Shaping a nanobody against a SnoaL-like domain

A tyrosine on one strand of the target, a SnoaL-like domain-containing protein from Actinomycetes, lies among methionines and other nonpolar side chains, where the nanobody's CDR3 loop comes to rest. All structures and binding effects here come from computation rather than measurement.

Target: MSDQAAIQAVLNDSYQAWEAGDADGMVADYTEDATAVMPGSLRTGRDMIRDNMAQAFEGPLKGSSTWNKQLSFRLVGRDAAIVISESGILFPGETEVPDARKVHATWLFEKRDGRWLIAAYHNSPAQPLE

Starting nanobody: EVQLLESGGGEVQPGGSLRLSCAASGFTIDKYMLSWYRQAPGKQREWVSTILPGGSISYAESVKGRFTISRDNAKNTLYLQMSSLRAEDTAVYYCAKWPGYYAWFNEEGISWGQGTLVTVKP

In silico complex, binder last:
Amino acid sequence: MSDQAAIQAVLNDSYQAWEAGDADGMVADYTEDATAVMPGSLRTGRDMIRDNMAQAFEGPLKGSSTWNKQLSFRLVGRDAAIVISESGILFPGETEVPDARKVHATWLFEKRDGRWLIAAYHNSPAQPLE
Amino acid sequence: EVQLLESGGGEVQPGGSLRLSCAASGFTIDKYMLSWYRQAPGKQREWVSTILPGGSISYAESVKGRFTISRDNAKNTLYLQMSSLRAEDTAVYYCAKWPGYYAWFNEEGISWGQGTLVTVKP
């Protein structure tokens, strides 16, 4: 399996866990010290990310899924990779994510003991702020 | 400046009804995801309901069938119609505006109102 295919499998497993409302599954392939950064927010550590998402799946994200479009993939040496995606949350009853709710996301991957893991996530709105 | 002003709280008998209002200024309410939250004494703030810009609506299981979220775009106002009220609905109710460029769930980006108290008598 190519590194690109293995990394895509990591992301797909995380997306499937989101759809199932499974916070443990969502972060299963994150490093313990992973970070997630969004406008006005910093999550430090897999446990913090997991706890936040567990609460969200019992609240406004109940029944939601993710929409993701890979824009680029590149290796950084042998043991790191960067994926850029256009992404959004698809809420119950929606068939598409409106452009105003899309982000560009950077996913940093690290290979540890033959496994690709998510080490960092960072996003920014895909459209200029109004 | 974004401002959210809740009103319509008060005391009500079990089984009664109230309508909460959240008057918004500084943004156009139909362009943002909007939610109601509530916080009972000594408890964490809990999600009640959400309306999306496209009009899709969701509810917490504890209020489904009893509460109705709506908005009036001409008045720039969000509503929560509450019926069949129970003692466990006693809480301060907050209106919440999510950021317009939403991605991952992020409660730190929410703009909050001051809250309005709903008391359901024993």
């Amino acid at each position: 399996m190519s590194d690109q295919a293995a990394i895509q499998a990591v992301l797909n497993d995380s997306y499937q866990a989101w759809e199932a409302g499974d916070a443990d599954g969502m972060v299963a392939d994150y490093t313990e010290d992973a970070t997630a950064v969004m406008p006005g927010s910093l999550r430090t550590g897999r446990d913090m990310i997991r706890d936040n998402m567990a609460q969200a799946f019992e609240g406004p994200l109940k029944g939601s899924s993710t929409w993701n479009k890979q824009l680029s993939f590149r290796l950084v040496g042998r043991d790191a990779a960067i994926v850029i995606s256009e992404s959004g949350i698809l809420f119950p009853g929606e068939t598409e994510v409106p452009d105003a709710r899309k982000v560009h996301a950077t996913w940093l991957f690290e290979k540890r003991d033959g496994r690709w893991l998510i080490a960092a996530y960072h996003n920014s709105p895909a459209q200029p702020l109004e | 400046e974004v401002q959210l002003l809740e009103s319509g709280g008060g005391e009500v008998q079990p089984g009664g009804s109230l309508r909460l209002s959240c008057a918004a200024s500084g943004f156009t309410i139909d362009k943002y995801m909007l939610s109601w939250y509530r916080q009972a004494p000594g408890k964490q703030r809990e999600w009640v309901s959400t309306i999306l810009p496209g009009g899709s609506i969701s509810y917490a299981e504890s209020v489904k069938g009893r509460f109705t979220i709506s908005r009036d775009n001409a008045k720039n106002t969000l509503y929560l119609q509450m019926s069949s009220l129970r003692a466990e609905d006693t809480a301060v109710y907050y209106c919440a505006k999510w950021p317009g460029y939403y991605a991952w769930f992020n409660e730190e980006g929410i703009s909050w109102g001051q809250g309005t108290l709903v008391t359901v008598k024993p």

Numbering runs sequentially along each chain. Positions always refer to the binder, while residues written like Y121 are the target's unless marked otherwise.

We begin with M to K at position 33 in CDR1, L to Y at 52 in CDR2, and A to L at 103 and W to V at 104 in CDR3. The first two touch F91, the alanine meets V103, and the tryptophan nestles among W18, M26, M38 and Y121. The predicted effect is strongly unfavorable. No reliable pose emerges, so lost tryptophan packing is only a plausible explanation.

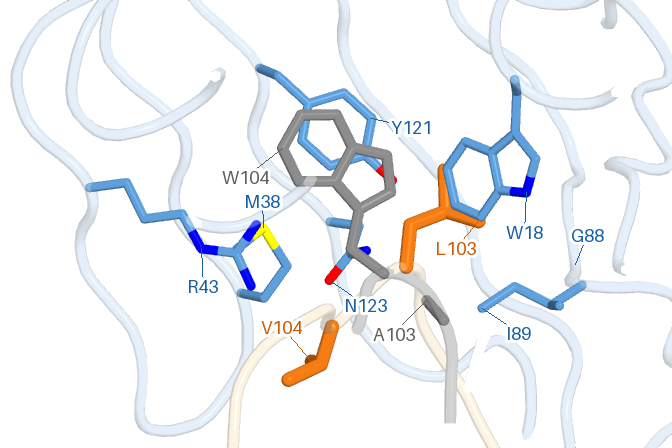
W to V at 104 and A to L at 103, old side chains gray and new orange, with target W18, M38 and Y121 in blue. Each close-up shows one of several predicted models, with close polar atoms joined by dashes; only those that persist from model to model count as bonds in the text.

Next come S to T at position 56, Y to W at 101, Y to R at 102 and N to L at 106. The serine grazes P92, the tyrosines meet P125 and F91 respectively, and the asparagine hydrogen-bonds to P39 and S41. Predicted binding is down. Arginine picks up the P39 backbone, but leucine cannot replace the asparagine's bonds, which may contribute.

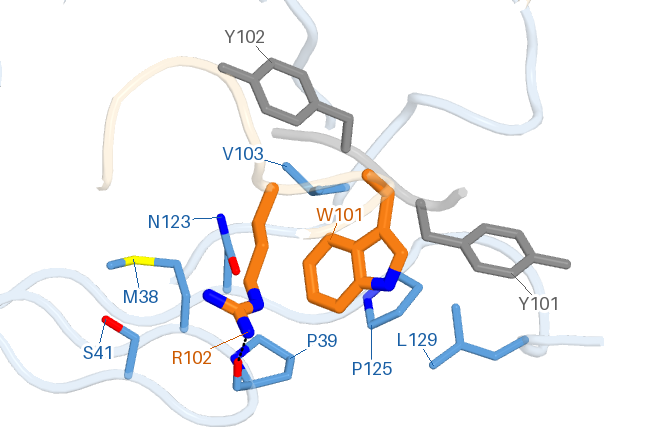
Y to W at 101 and Y to R at 102, with target P39, V103 and P125.

Now take G to I at position 100, which brushes A100 and R101, and Y to V at 101, which rests on A100, P125 and L129. The modeled interaction is strengthened, and this becomes the current lead. Both new side chains make only glancing contact, but binder S56 and W104 gain hydrogen bonds to P92 and Y121 respectively. Perhaps the branched residues help indirectly by shaping CDR3.

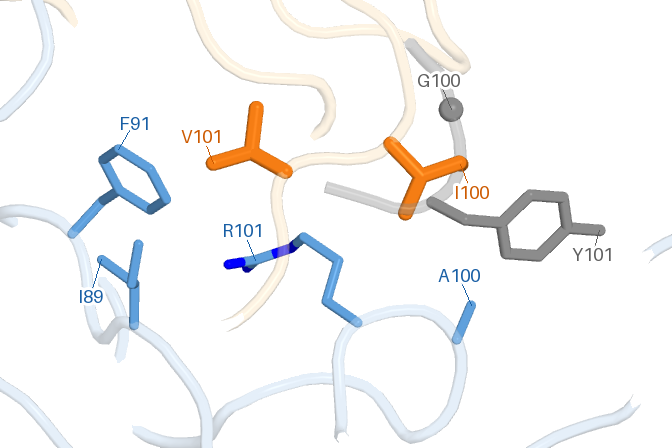
G to I at 100 and Y to V at 101, with target F91 and R101 and the old binder overlaid on the new pose.

On that background we try V to E at position 101, A to Y at 103, F to Y at 105 and E to N at 108. The alanine contacts S87 and V103, the phenylalanine covers A56, P60 and L61, and the others hardly engage. The modeled complex is greatly destabilized. Tyrosine 103 reaches W18 while tyrosine 105 leaves its nonpolar patch, suggesting that added bulk displaces the loop.

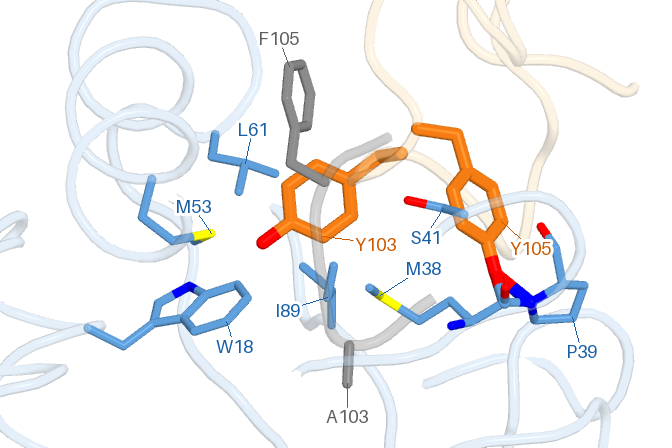
A to Y at 103 and F to Y at 105, with target W18 and L61 and the old binder overlaid on the new pose.

Another mutant combines W to H at position 98, A to P at 103, W to G at 104 and F to G at 105. The original residues touch P60, S87, the Y121 pocket and L61, respectively. The prediction is unfavorable. Histidine keeps P60 and the other three make backbone hydrogen bonds, which probably cannot repay the loss of two large aromatic side chains.

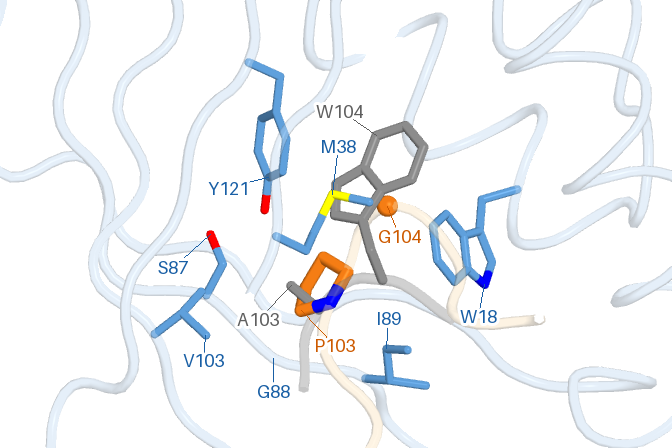
W to G at 104 and A to P at 103, with target M38, S87 and Y121.

Consider L to T at position 52, Y to N at 102, A to I at 103 and W to F at 104. The leucine lies against F91 and E94, the tyrosine against R101, V103 and P125, and the other two against S87 and the pocket. Computed binding is sharply down. Phenylalanine still occupies the pocket, but asparagine gives up R101 and P125, and isoleucine extends to W18 and W107, possibly crowding the site.

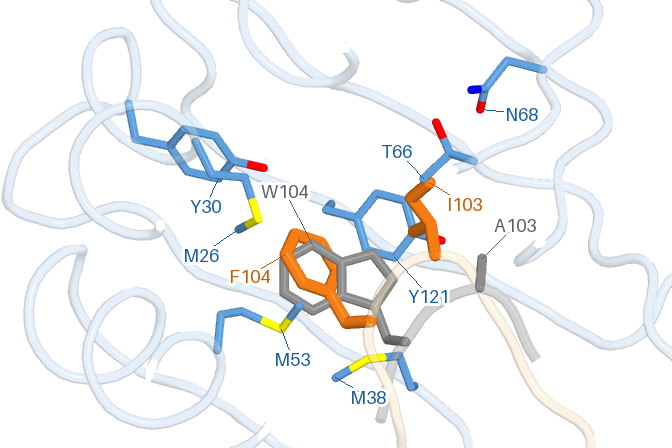
W to F at 104 and A to I at 103, with target M26, T66 and Y121.

With W to L at position 104 and N to F at 106, we replace the pocket's occupant and the P39 backbone's partner. The interaction is predicted to weaken. Leucine retains only Y121, and phenylalanine turns to P60 and L61. An underfilled pocket and the lost hydrogen bond could both matter.

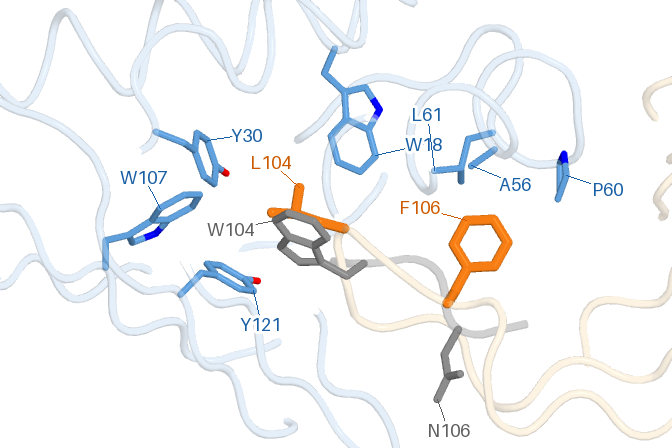
W to L at 104 and N to F at 106, with target P60, L61 and Y121.

The next pair is S to D at position 56, which bonds to the P92 backbone, and Y to H at 102, which spans R101, V103 and P125. In the model the complex is severely destabilized. Both replacements merely skim the target, and binder N106 loses its bond to P39. Aspartate cannot donate a hydrogen bond as serine does, which may be part of the cost.

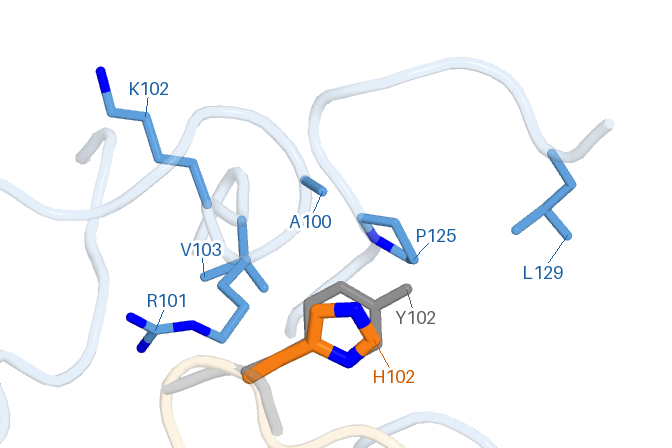
Y to H at 102, with target R101, V103 and P125.

We then make Y to W at position 102, W to Y at 104, F to L at 105 and E to A at 108. The aromatics cover P125, the pocket and P60 respectively, while the glutamate brushes S41. The computed effect is unfavorable. Most packing survives and tyrosine 104 bonds to Y30, so the contacts do not readily explain the decline.

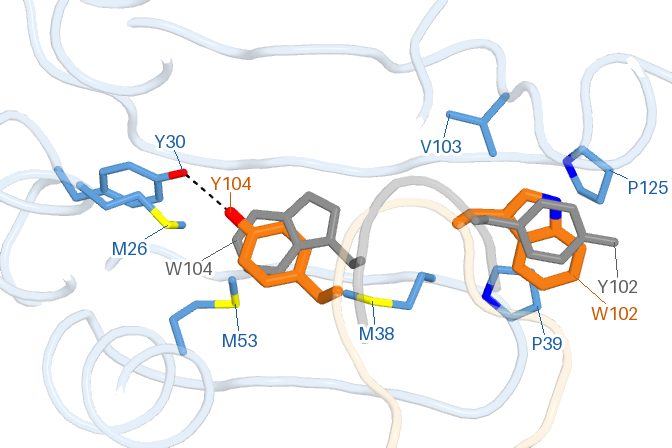
W to Y at 104 and Y to W at 102, with target Y30, M38 and P125.

Another combination is L to Y at position 52, S to R at 56, Y to T at 102 and A to L at 103, whose partners include F91, P92, P125 and S87, in that order. Expected binding falls. The new tyrosine bonds to the P60 backbone and leucine reaches W18, but losing the P92 bond and the packing at 102 may outweigh any gain.

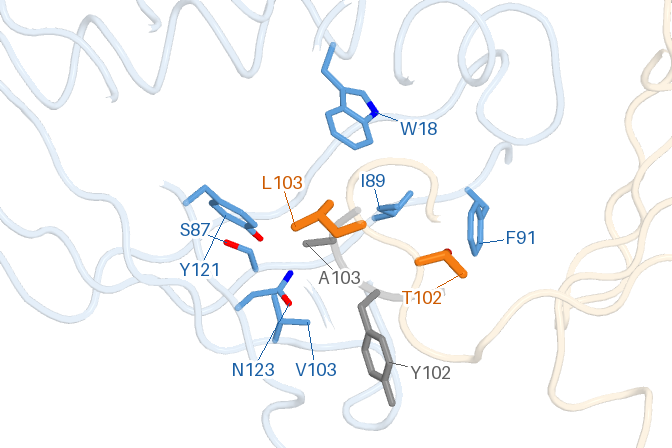
A to L at 103 and Y to T at 102, with target W18, I89 and Y121.

Next are S to D at position 35, L to V at 52, S to D at 56 and A to Y at 103. Serine 35 grazes P60, and the others meet F91, P92 and S87, respectively. The predicted interaction is badly undermined. Tyrosine wedges against W18, T66 and W107, and aspartate 56 bonds to G93. Crowding or a poorly solvated new charge could be responsible.

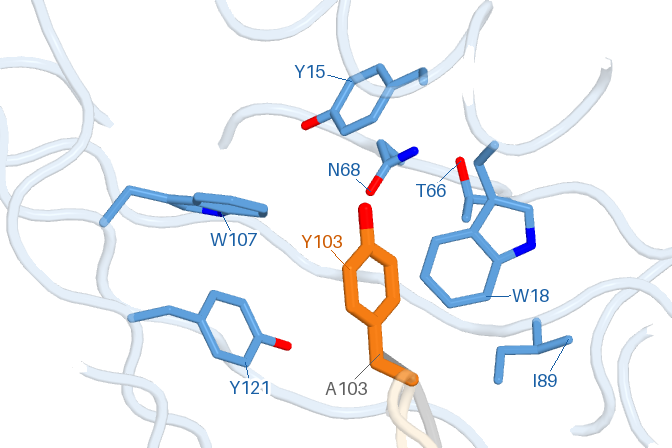
A to Y at 103, with target W18, T66 and W107.

A simpler mutant has A to L at position 103, beside S87 and V103, and F to V at 105, over A56, P60 and L61. The modeled complex is destabilized. Leucine shifts to W18 and W107, while valine keeps the phenylalanine's partners but presumably covers them less fully.

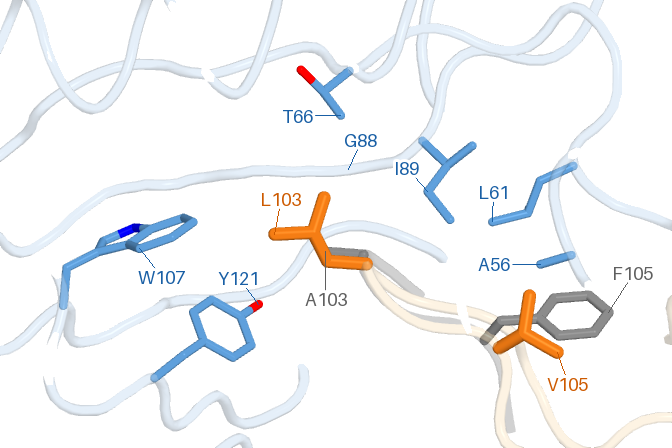
A to L at 103 and F to V at 105, with target A56, L61 and W107.

Staying in CDR3, we make I to W at position 100, A to I at 103, W to I at 104 and F to M at 105. The first hardly meets the target, while the rest contact S87, the pocket and the P60 patch. The prediction is very unfavorable. Tryptophan finds L129 and isoleucine 103 finds W18, but 104 loses M26, A36 and I49, and 105 loses A56 and P60, suggesting a poorer hydrophobic fit.

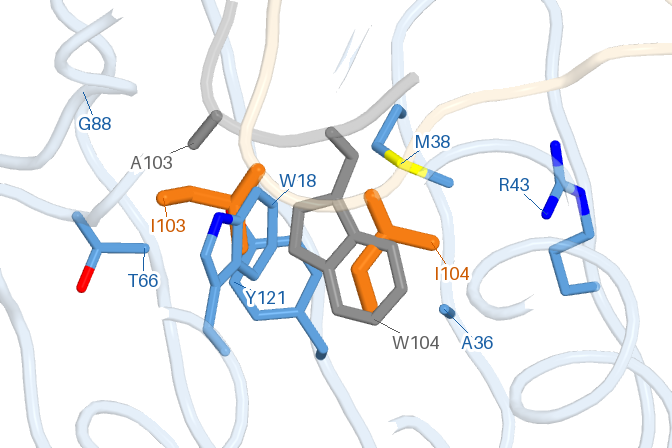
W to I at 104 and A to I at 103, with target W18, M38 and Y121.

Now come L to R at position 52, S to I at 56, V to L at 101 and Y to W at 102. The originals rest on F91, bond to P92, graze I89 and cover P125, respectively. Predicted binding is down. Arginine and tryptophan gain hydrogen bonds and leucine adds packing, so the result is hard to explain, though the P92 bond is gone.

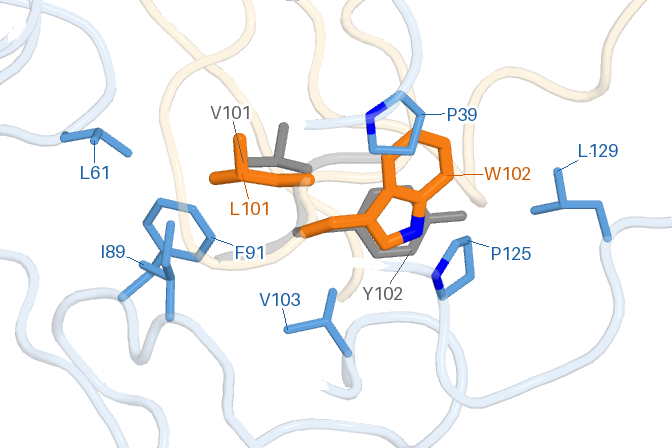
Y to W at 102 and V to L at 101, with target I89, F91 and P125.

Turning to CDR1 and CDR2, we make L to M at position 34, L to T at 52, P to S at 53 and G to T at 54. Only leucine 52 has steady partners, F91 and E94. The computed interaction is strengthened, and this mutant becomes the current lead. Threonine 52 keeps F91, while threonine 54 leans on E94 and hydrogen-bonds to it. That bond may help, though no mutation is isolated. Binder W104 loses its bond to Y121, which therefore seems dispensable.

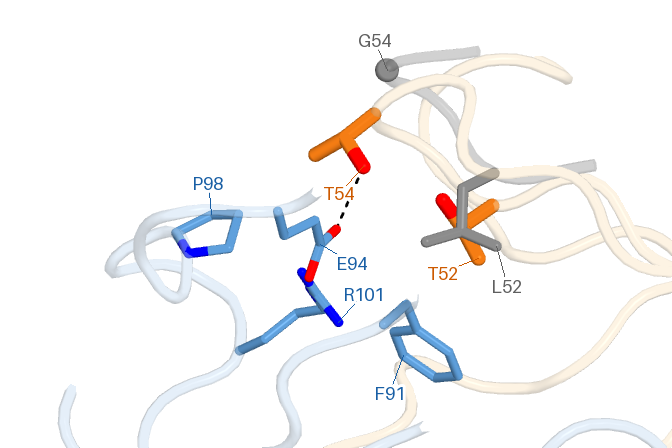
L to T at 52 and G to T at 54, with target F91 and E94.

From there we try Y to N at position 102, which covers R101, V103 and P125, and A to L at 103, which now touches S87 and G88. The modeled complex is about as stable, and the current lead stays. Leucine lies along G88, I89 and V103 without reaching W18. Asparagine contributes little contact, but binder V101 takes over R101 and P125, perhaps compensating.

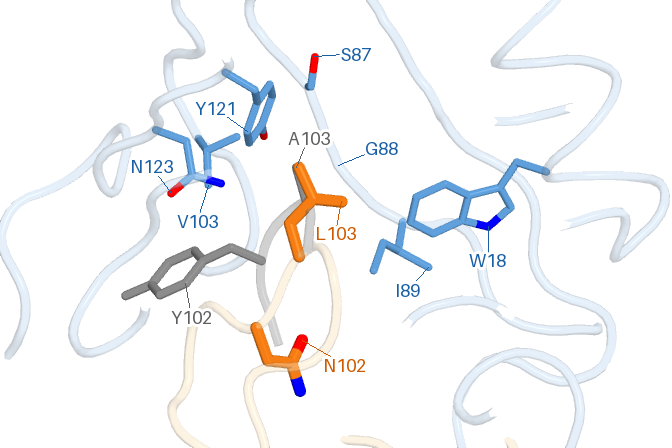
A to L at 103 and Y to N at 102, with target G88, I89 and V103.

Then we make T to L at position 52, against F91, and I to R at 100, against R101. The predicted effect is strongly unfavorable. Leucine keeps F91, but binder T54 loses its bond to E94. The new arginine only skims R101, where like charges may repel.

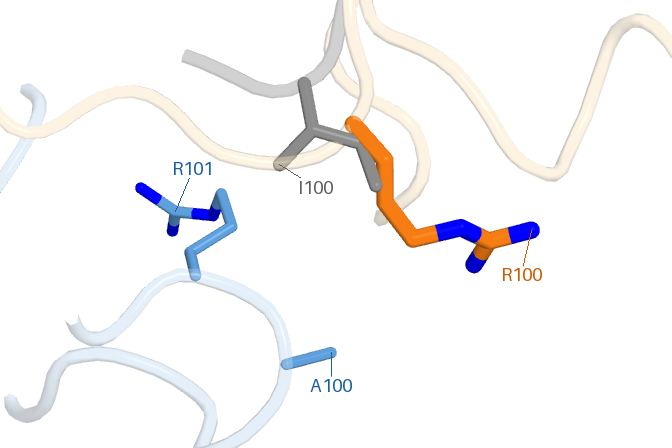
I to R at 100, with target A100 and R101.

The best design carries binder M34, T52, S53, T54, I100 and V101, and is predicted to bind far better than the start, with a confidently modeled interface.

Final nanobody: EVQLLESGGGEVQPGGSLRLSCAASGFTIDKYMMSWYRQAPGKQREWVSTITSTGSISYAESVKGRFTISRDNAKNTLYLQMSSLRAEDTAVYYCAKWPIVYAWFNEEGISWGQGTLVTVKP

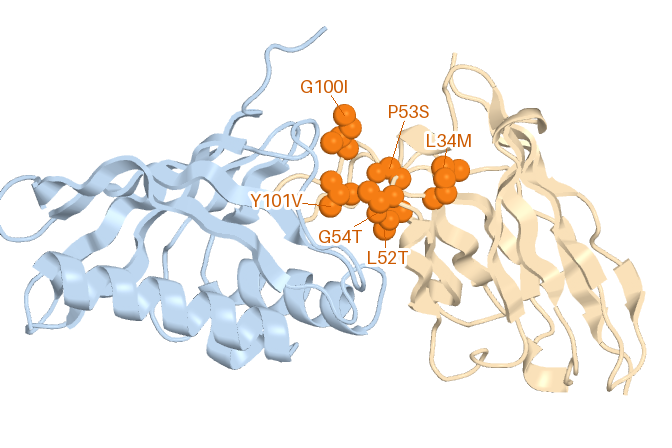
The final complex, with the target pale blue, the binder pale orange and side chains that differ from the start as orange spheres.

The predictions favor a binder with tryptophan at 104 among M26, A36, M38, I49 and Y121, and phenylalanine at 105 over A56, P60 and L61. Around that core they favor small polar side chains that hydrogen-bond: threonine 54 to E94, serine 56 to P92 and asparagine 106 to P39. Branched, uncharged residues suit 52, 100 and 101. Tyrosine at 102 and alanine at 103 serve well, although asparagine and leucine together are tolerated. Because every mutant combines changes, these assignments remain inferences, but the models argue against shrinking 104 or 105, pushing bulk from 103 toward W18, giving up serine 56, or placing charge at 100 or 101.